# Reading a minibinder's interface with OhrR, edit by edit

The surface this minibinder covers on OhrR, a transcriptional regulator from Burkholderiales, consists mainly of two helical stretches. One presents leucine, proline, methionine and alanine among polar neighbours, while the other mixes small hydrophobic side chains with hydrogen-bonding groups.

Target sequence: MATSNAPPPSSLDHKLCFQLYATSLKMTQLYKPMLSALNLTYPQYLVMVVLWEQEGLGIKDLAERLQQDSGSITPLVKRLEAEGYLLRSRDPRDERNRVLTLTDSGRQLRHAIVSVDQTIVDNCAVIGKEFEAMMEGLRKLNVQLGS

Starting binder, 83 residues: SDEDDGGLTPEERERRERRLLMQAARNIIKNINVYSGDPALAAILAKAAEKAKGMNAAELKKLVRKLVVVLIKIEDAKARAEQ

The predicted pose of the binder on its target:
């Protein structure tokens, strides 16, 4: 008589889905005041992070890197272009495609992000040596859930 | 919406935002001072940091924005001089 399909204990503190949800909200809220000072939302910040690593990406490549569909990314890109941080250009290899490059202002914003990152690190120091184990666990879960 | 405050009251939100913006302002000032090496600018920024202690979160956001502009200008000037 196996009870392997029995639901787990109902404690909220032991529900992984809640822990991920609550922690993600807290991380986003930690970023929010500083990013707001830079006229960025958290999703826009992530777009900028990818472009600081590699300019010249298309929307589809950016969406893949961020694990989102292109429909979610396009409005973020349009807003960032309107704020003067990036430009959409025709792909020289295929003029039907758009590629994303940074303006001088968009590249320069990276310097301010160093200070944001430092402030985040200051507020997360408690997870110091556990960081690698946590990242590996999240990576494994992400792969298993499909992306 | 505004919206993901984690259930904070407005007063708690204001205190947390203020703390984070002060930390960011201090980090930006530190970086400006490292790149510029200019004692006169450092003195001006020290006065700004002291004045910031009385600022609310909205005022601190404006200060952070201004400090970012200064940092960018200094880093641009150094990058162009090295070319």
């Amino acid at each position: 008589m196996a009870t392997s399909n029995a639901p787990p204990p109902s404690s909220l503190d032991h529900k992984l889905c809640f822990q991920l949800y609550a922690t993600s909200l807290k991380m986003t809220q930690l970023y929010k005041p500083m990013l707001s000072a830079l006229n960025l939302t958290y999703p826009q910040y992530l777009v900028m992070v990818v472009l600081w690593e590699q300019e010249g990406l298309g929307i589809k490549d950016l969406a893949e890197r961020l694990q989102q569909d292109s429909g979610s990314i396009t409005p973020l890109v349009k807003r960032l272009e309107a704020e003067g941080y990036l430009l959409r250009s025709r792909d020289p290899r295929d003029e039907r495609n758009r590629v994303l490059t940074l303006t001088d202002s968009g590249r320069q914003l990276r310097h301010a992000i160093v200070s944001v990152d430092q402030t985040i690190v200051d507020n997360c120091a408690v997870i110091g040596k556990e960081f690698e184990a946590m990242m590996e666990g999240l990576r494994k879960l992400n792969v298993q859930l499909g992306s | 919406s505004d919206e993901d405050d984690g259930g904070l009251t407005p007063e708690e939100r204001e205190r947390r935002e203020r703390r984070l913006l002060m930390q960011a302002a201090r980090n930006i000032i530190k970086n400006i001072n490292v790149y510029s090496g200019d004692p006169a600018l450092a003195a001006i920024l020290a006065k700004a940091a002291e004045k910031a202690k009385g600022m609310n979160a909205a005022e601190l956001k404006k200060l952070v924005r201004k400090l970012v502009v200064v940092l960018i200008k200094i880093e641009d000037a150094k990058a162009r001089a090295e070319q």

Binder helix 1 lies across both stretches, target Q29 to N39 and Q108 to N123. Binder helix 3 runs from target S36 and A37 toward Q108 and H111. All structures and binding outcomes here are predicted from models of the complex, not measured.

Each step edits the binder and is compared with the best design so far, called the reference. The starting binder is the first reference.

## Step 1: E3F/R16W/K61R

Binder E3 has no stable partner, R16 hydrogen-bonds to target Q29, and binder K61 bonds to target S36 while resting against A37. What do two aromatics and an arginine do here?

Prediction: The variant ranks worse. It cannot be placed reliably on the target, so its contacts are unknown. Losing the R16 bond is one possible cause.

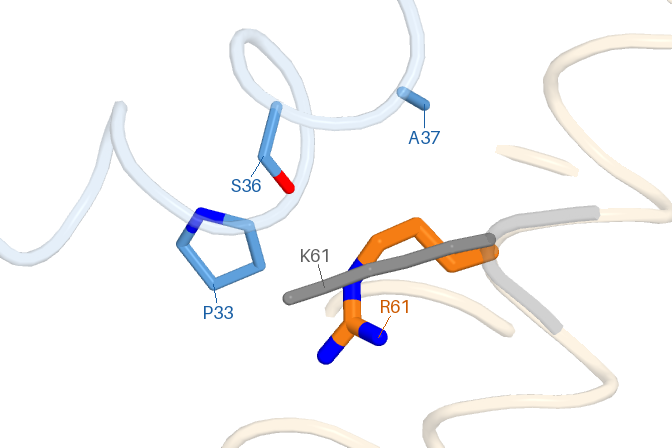
K61R beside target P33, S36 and A37, with the old side chain gray, the new one orange and target residues blue. Throughout, dashed lines are the polar contacts of just the one model drawn; some don't hold up in repeat predictions, and the text doesn't count them.

## Step 2: L21A/N31D/I72V

Binder L21 and I72 lean on target P33 and Q108 respectively, and binder N31 hydrogen-bonds to target S115. What if the first two shrink and the third gains a charge?

Prediction: This combination falls far behind in silico, with no dependable binding arrangement. Reduced packing and a charge at the interface could both contribute.

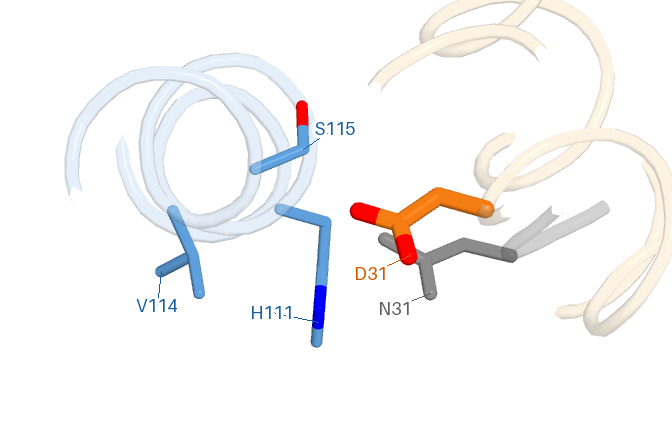
N31D near target H111, V114 and S115.

## Step 3: D5E/D76E

D5, in the binder's opening loop, grazes target Q29, and D76 on binder helix 3 grazes target Q108. Does lengthening both acids matter?

Prediction: The pair is tolerated, and the reference stays. Binder E5 forms a salt bridge with target K32, and binder E76 settles against Q108. Such peripheral contacts may be worth little in competition with water.

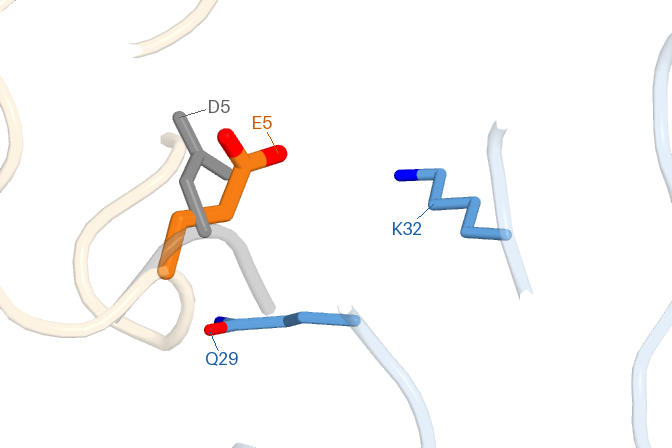
D5E with target Q29 and K32.

## Step 4: A24L

A24, on binder helix 1, touches target M34. How does a larger hydrophobic side chain fare?

Prediction: A24L ranks far better and becomes the reference. Leucine keeps M34 and also reaches target S115 and V116. It probably fills space between the two target helices that alanine's methyl group leaves open, burying more nonpolar surface.

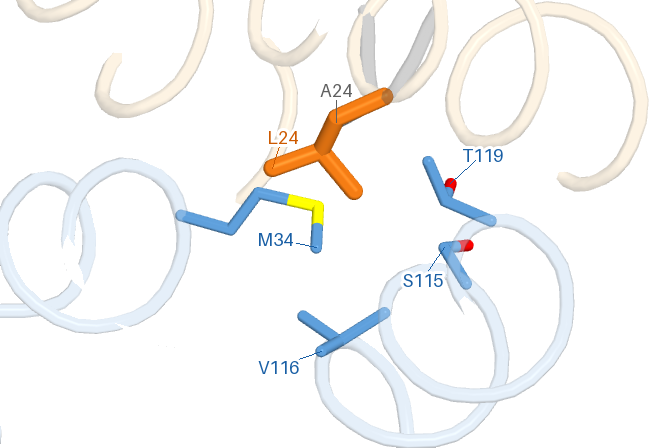
A24L among target M34, S115, V116 and T119.

## Step 5: E17H/L20E

On helix 1, binder E17 rests on target P33 and binder L20 on target L30. What happens with histidine and glutamate in their places?

Prediction: The pair is expected to be severely damaging. Both contacts persist, so chemistry is the likelier problem: binder E20 puts a charge against a hydrocarbon side chain. The histidine's share cannot be separated.

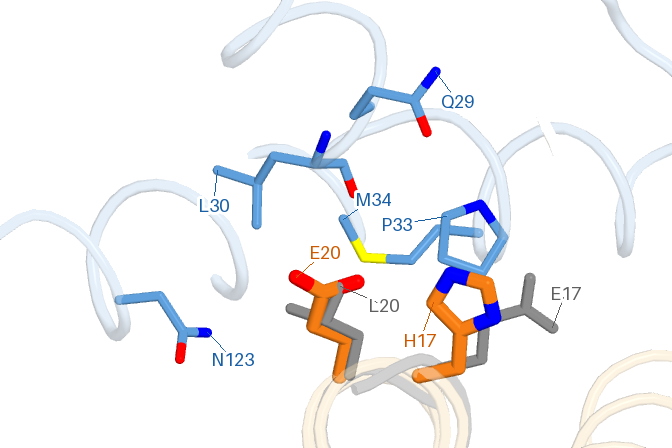
L20E and E17H with target Q29, L30, P33, M34 and N123.

## Step 6: D2L/D5Y/Q23T

Binder D2 forms a salt bridge with target K32, binder D5 touches target Q29, and binder Q23 hydrogen-bonds to target N123. How do two uncharged loop residues and a threonine compare?

Prediction: The variant underperforms in silico. Neither new loop residue holds a contact, and binder T23 sits against target T119 without the N123 bond. Binder K61 also loses its bond to target S36. Any of these losses might matter.

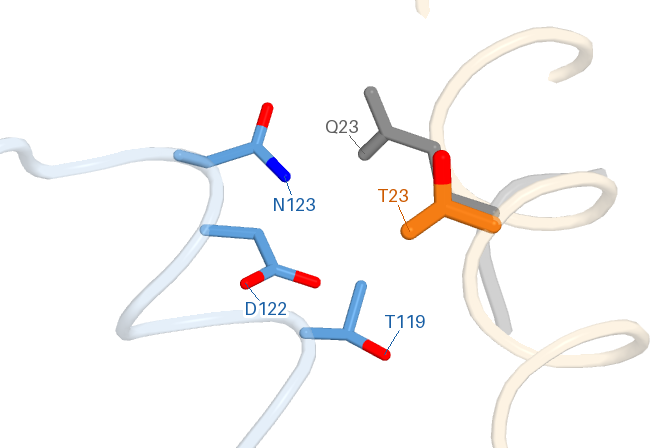
Q23T near target T119, D122 and N123.

## Step 7: D2E/I28N

Binder D2 pairs with target K32, while I28 on binder helix 1 only brushes target S115. What follows from a longer acid and a small amide?

Prediction: The design ranks far worse. The salt bridge disappears and helix 3 loses contacts, although binder Y35 gains target H111. Binder N28 still scarcely meets the target, so isoleucine may serve mainly to support the binder's fold.

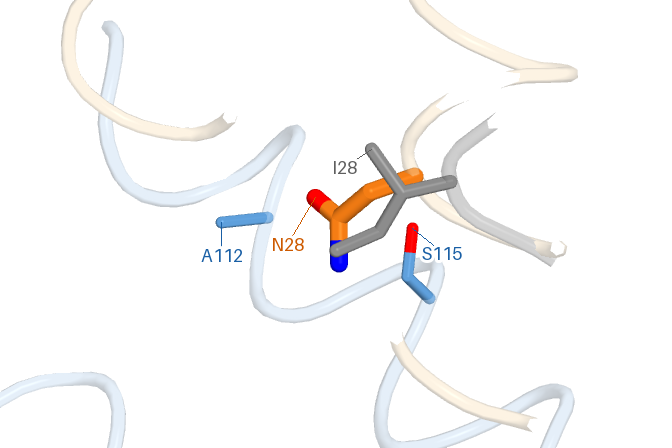
I28N beside target A112 and S115.

## Step 8: R65P

R65, on binder helix 3, hydrogen-bonds to target N39 and the backbone of S36 and A37, and lies against A37. What does proline do here?

Prediction: Binding is modelled as much weaker. Proline only skims A37, and binder K61 loses its hold on S36 and A37. Proline cannot donate arginine's hydrogen bonds and probably distorts the helix too.

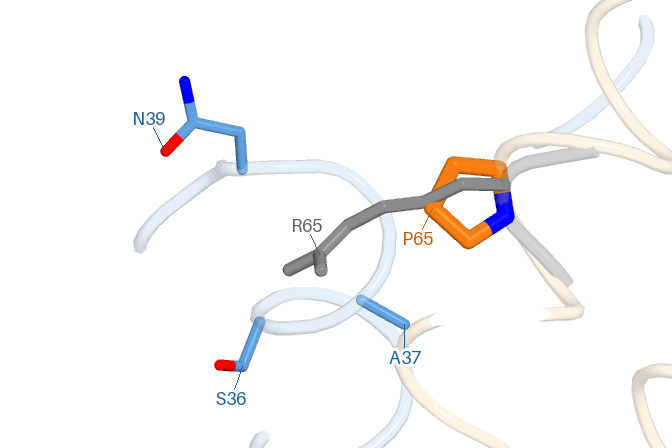
R65P with target S36, A37 and N39.

## Step 9: E17D/I72N

Binder E17 contacts target P33, and binder I72 contacts target Q108. How do a shorter acid and a polar amide perform?

Prediction: The pair comes out ahead, and both edits join the reference. The partners are unchanged, so contacts do not explain the gain. Asparagine may suit the polar surroundings of Q108, but neither edit is tested alone.

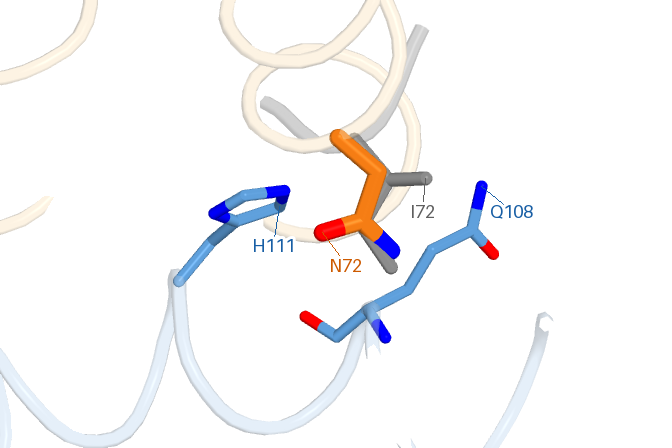
I72N near target Q108 and H111.

## Step 10: I74A

I74 sits on binder helix 3 without a lasting target contact. Does trimming it to alanine register?

Prediction: The ranking hardly moves, and the edit is not kept. Alanine also stays clear of the target, suggesting that bulk here is dispensable.

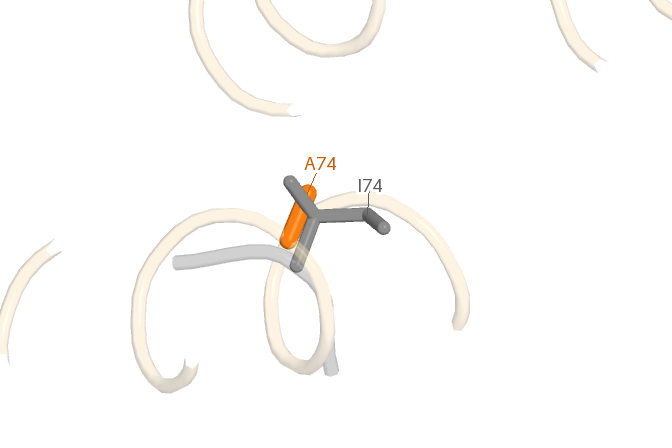
I74A, with no target residue near enough to show.

## Step 11: R19T/I28Q/D76H

Binder R19 and D76 hydrogen-bond to target N123 and Q108 respectively, and binder I28 lightly touches target S115. What comes of replacing all three?

Prediction: The variant ranks worse. Binder T19 and H76 lose touch with the target, while Q28 remains marginal. The missing bonds are a plausible cause, though removing isoleucine may also count.

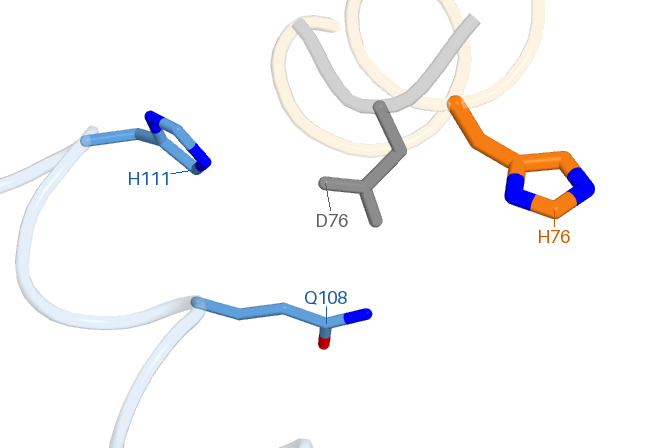
D76H beside target Q108 and H111.

## Step 12: Q23I

Binder Q23 offers its amide to target N123. How does isoleucine fare in this helix 1 position?

Prediction: It underperforms badly in silico. Like threonine in step 6, it lies against target T119 and gives up the N123 bond. Both replacements are shorter and branched, which suggests that the position needs glutamine's reach and polar tip.

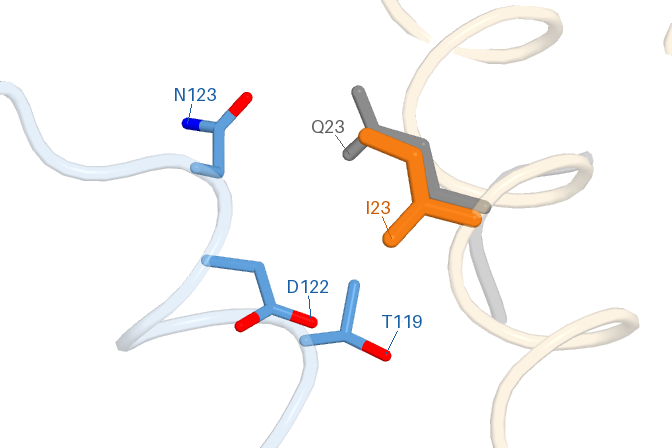
Q23I with target T119, D122 and N123.

## Step 13: I44E/I74A/E75A

Binder I44, on helix 2, and I74 have no regular target partner, while binder E75 rests against target H111. What do a glutamate and two alanines bring?

Prediction: The trio is advantageous in the model and becomes the reference. Binder A75 still meets H111, and binder L71 gains target A112. I74A was neutral alone, so the benefit probably involves the other edits, perhaps through closer seating of helix 3.

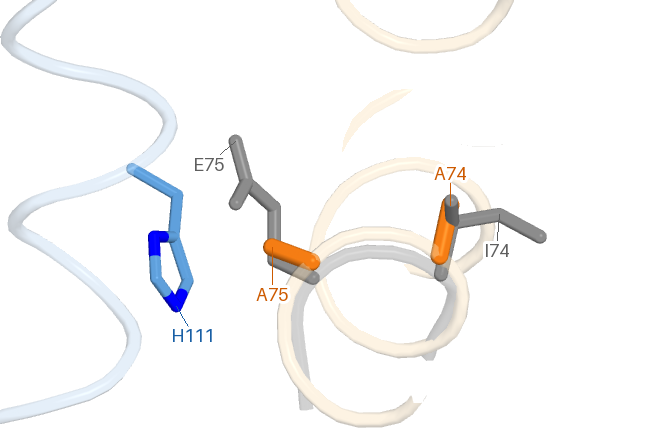
E75A and I74A with target H111.

## Step 14: D17E/L21P

Binder D17 and L21 both lie against target P33. What if glutamate returns and proline replaces the leucine?

Prediction: The pair comes out behind. Binder P21 keeps the contact, but E17 does not. Proline may strain helix 1, and undoing E17D could also contribute.

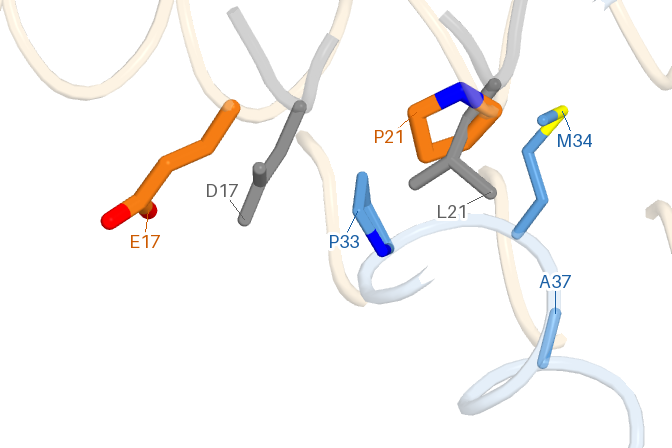
L21P and D17E near target P33, M34 and A37.

## Step 15: K30R/A40K

Neither K30 on binder helix 1 nor A40 on helix 2 consistently reaches the target. Do arginine and lysine alter anything?

Prediction: Both are tolerated together, leaving the reference in place. The new side chains also find no partner, which likely explains the even result.

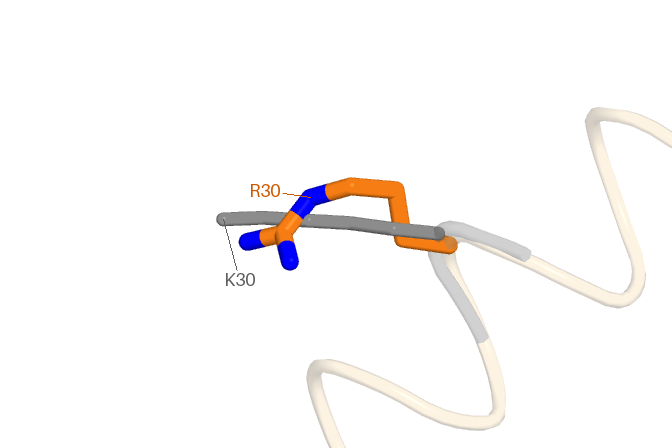
K30R, with no target residue within drawing distance.

## Step 16: N31Q

Binder N31 hydrogen-bonds to target S115 and Q118. What does a longer amide do?

Prediction: It ranks about level and is not adopted. Glutamine keeps S115 and exchanges Q118 for a bond to the target's H111 backbone and contact with V114. The trade appears to balance.

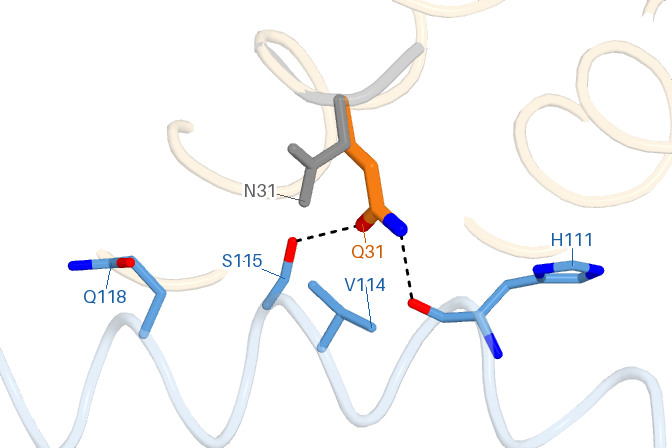
N31Q among target H111, V114, S115 and Q118.

## Step 17: N27T

N27, on binder helix 1, touches target S115 and hydrogen-bonds to T119 and D122. How does threonine compare?

Prediction: Computed binding is much the same, so asparagine stays. Threonine retains S115 and T119, drops D122 and meets target Q118, while binder L71 loses target A112. The new packing may offset these losses.

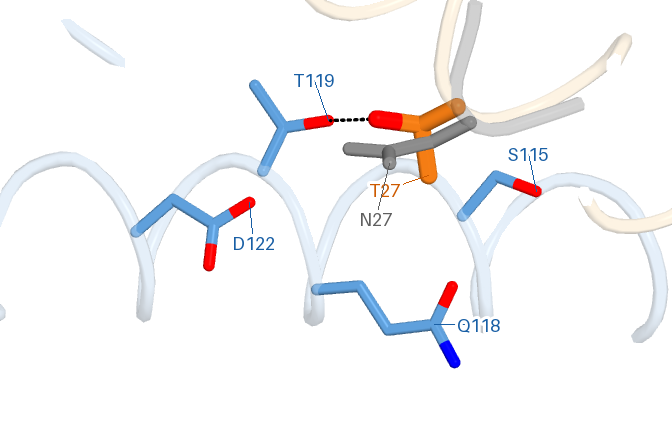
N27T with target S115, Q118, T119 and D122.

## Step 18: D76E

Binder D76 hydrogen-bonds to target Q108. Does an extra methylene make a difference?

Prediction: The edit is neutral and is not carried forward. Glutamate only grazes Q108, suggesting that this particular bond adds little.

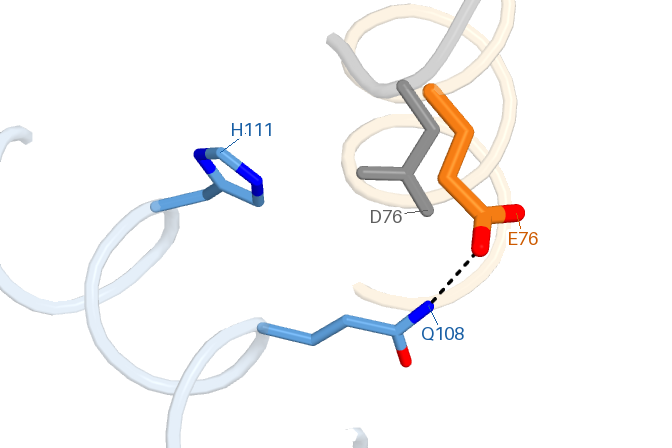
D76E near target Q108 and H111.

## What OhrR wants from a binder

The best design comes from step 13. It carries E17D/A24L/I44E/I72N/I74A/E75A, ranks far better than the start, and has a confidently predicted interface.

Final binder: SDEDDGGLTPEERERRDRRLLMQLARNIIKNINVYSGDPALAAELAKAAEKAKGMNAAELKKLVRKLVVVLNKAADAKARAEQ

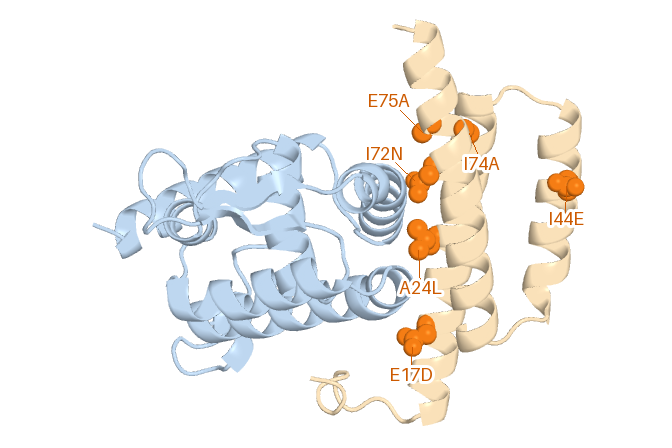
The final complex, with the target pale blue, the binder pale orange and side chains that differ from the start as orange spheres.

The predictions favor a hydrophobic centre on binder helix 1. The clearest evidence is for leucine at position 24, spanning target M34, S115 and V116. Binder L20 and L21 extend that patch over target L30 and P33.

Around it, they favor polar side chains with the right reach, especially binder Q23 for target N123 and binder R65 for the backbone of target S36 and A37. Binder R19 and K61 add bonds nearby, though neither is tested alone. Binder positions 27 and 31 are more flexible, accepting threonine and glutamine respectively. Toward the end of helix 3, compact N72 and A75 suit target Q108 and H111, with the caveat that each arrives with other edits.

The models argue against proline in the contacting helices and short, branched side chains at binder position 23. With less certainty, because these edits come in groups, they also discourage acids at positions 20 and 31 and polar replacements for I28.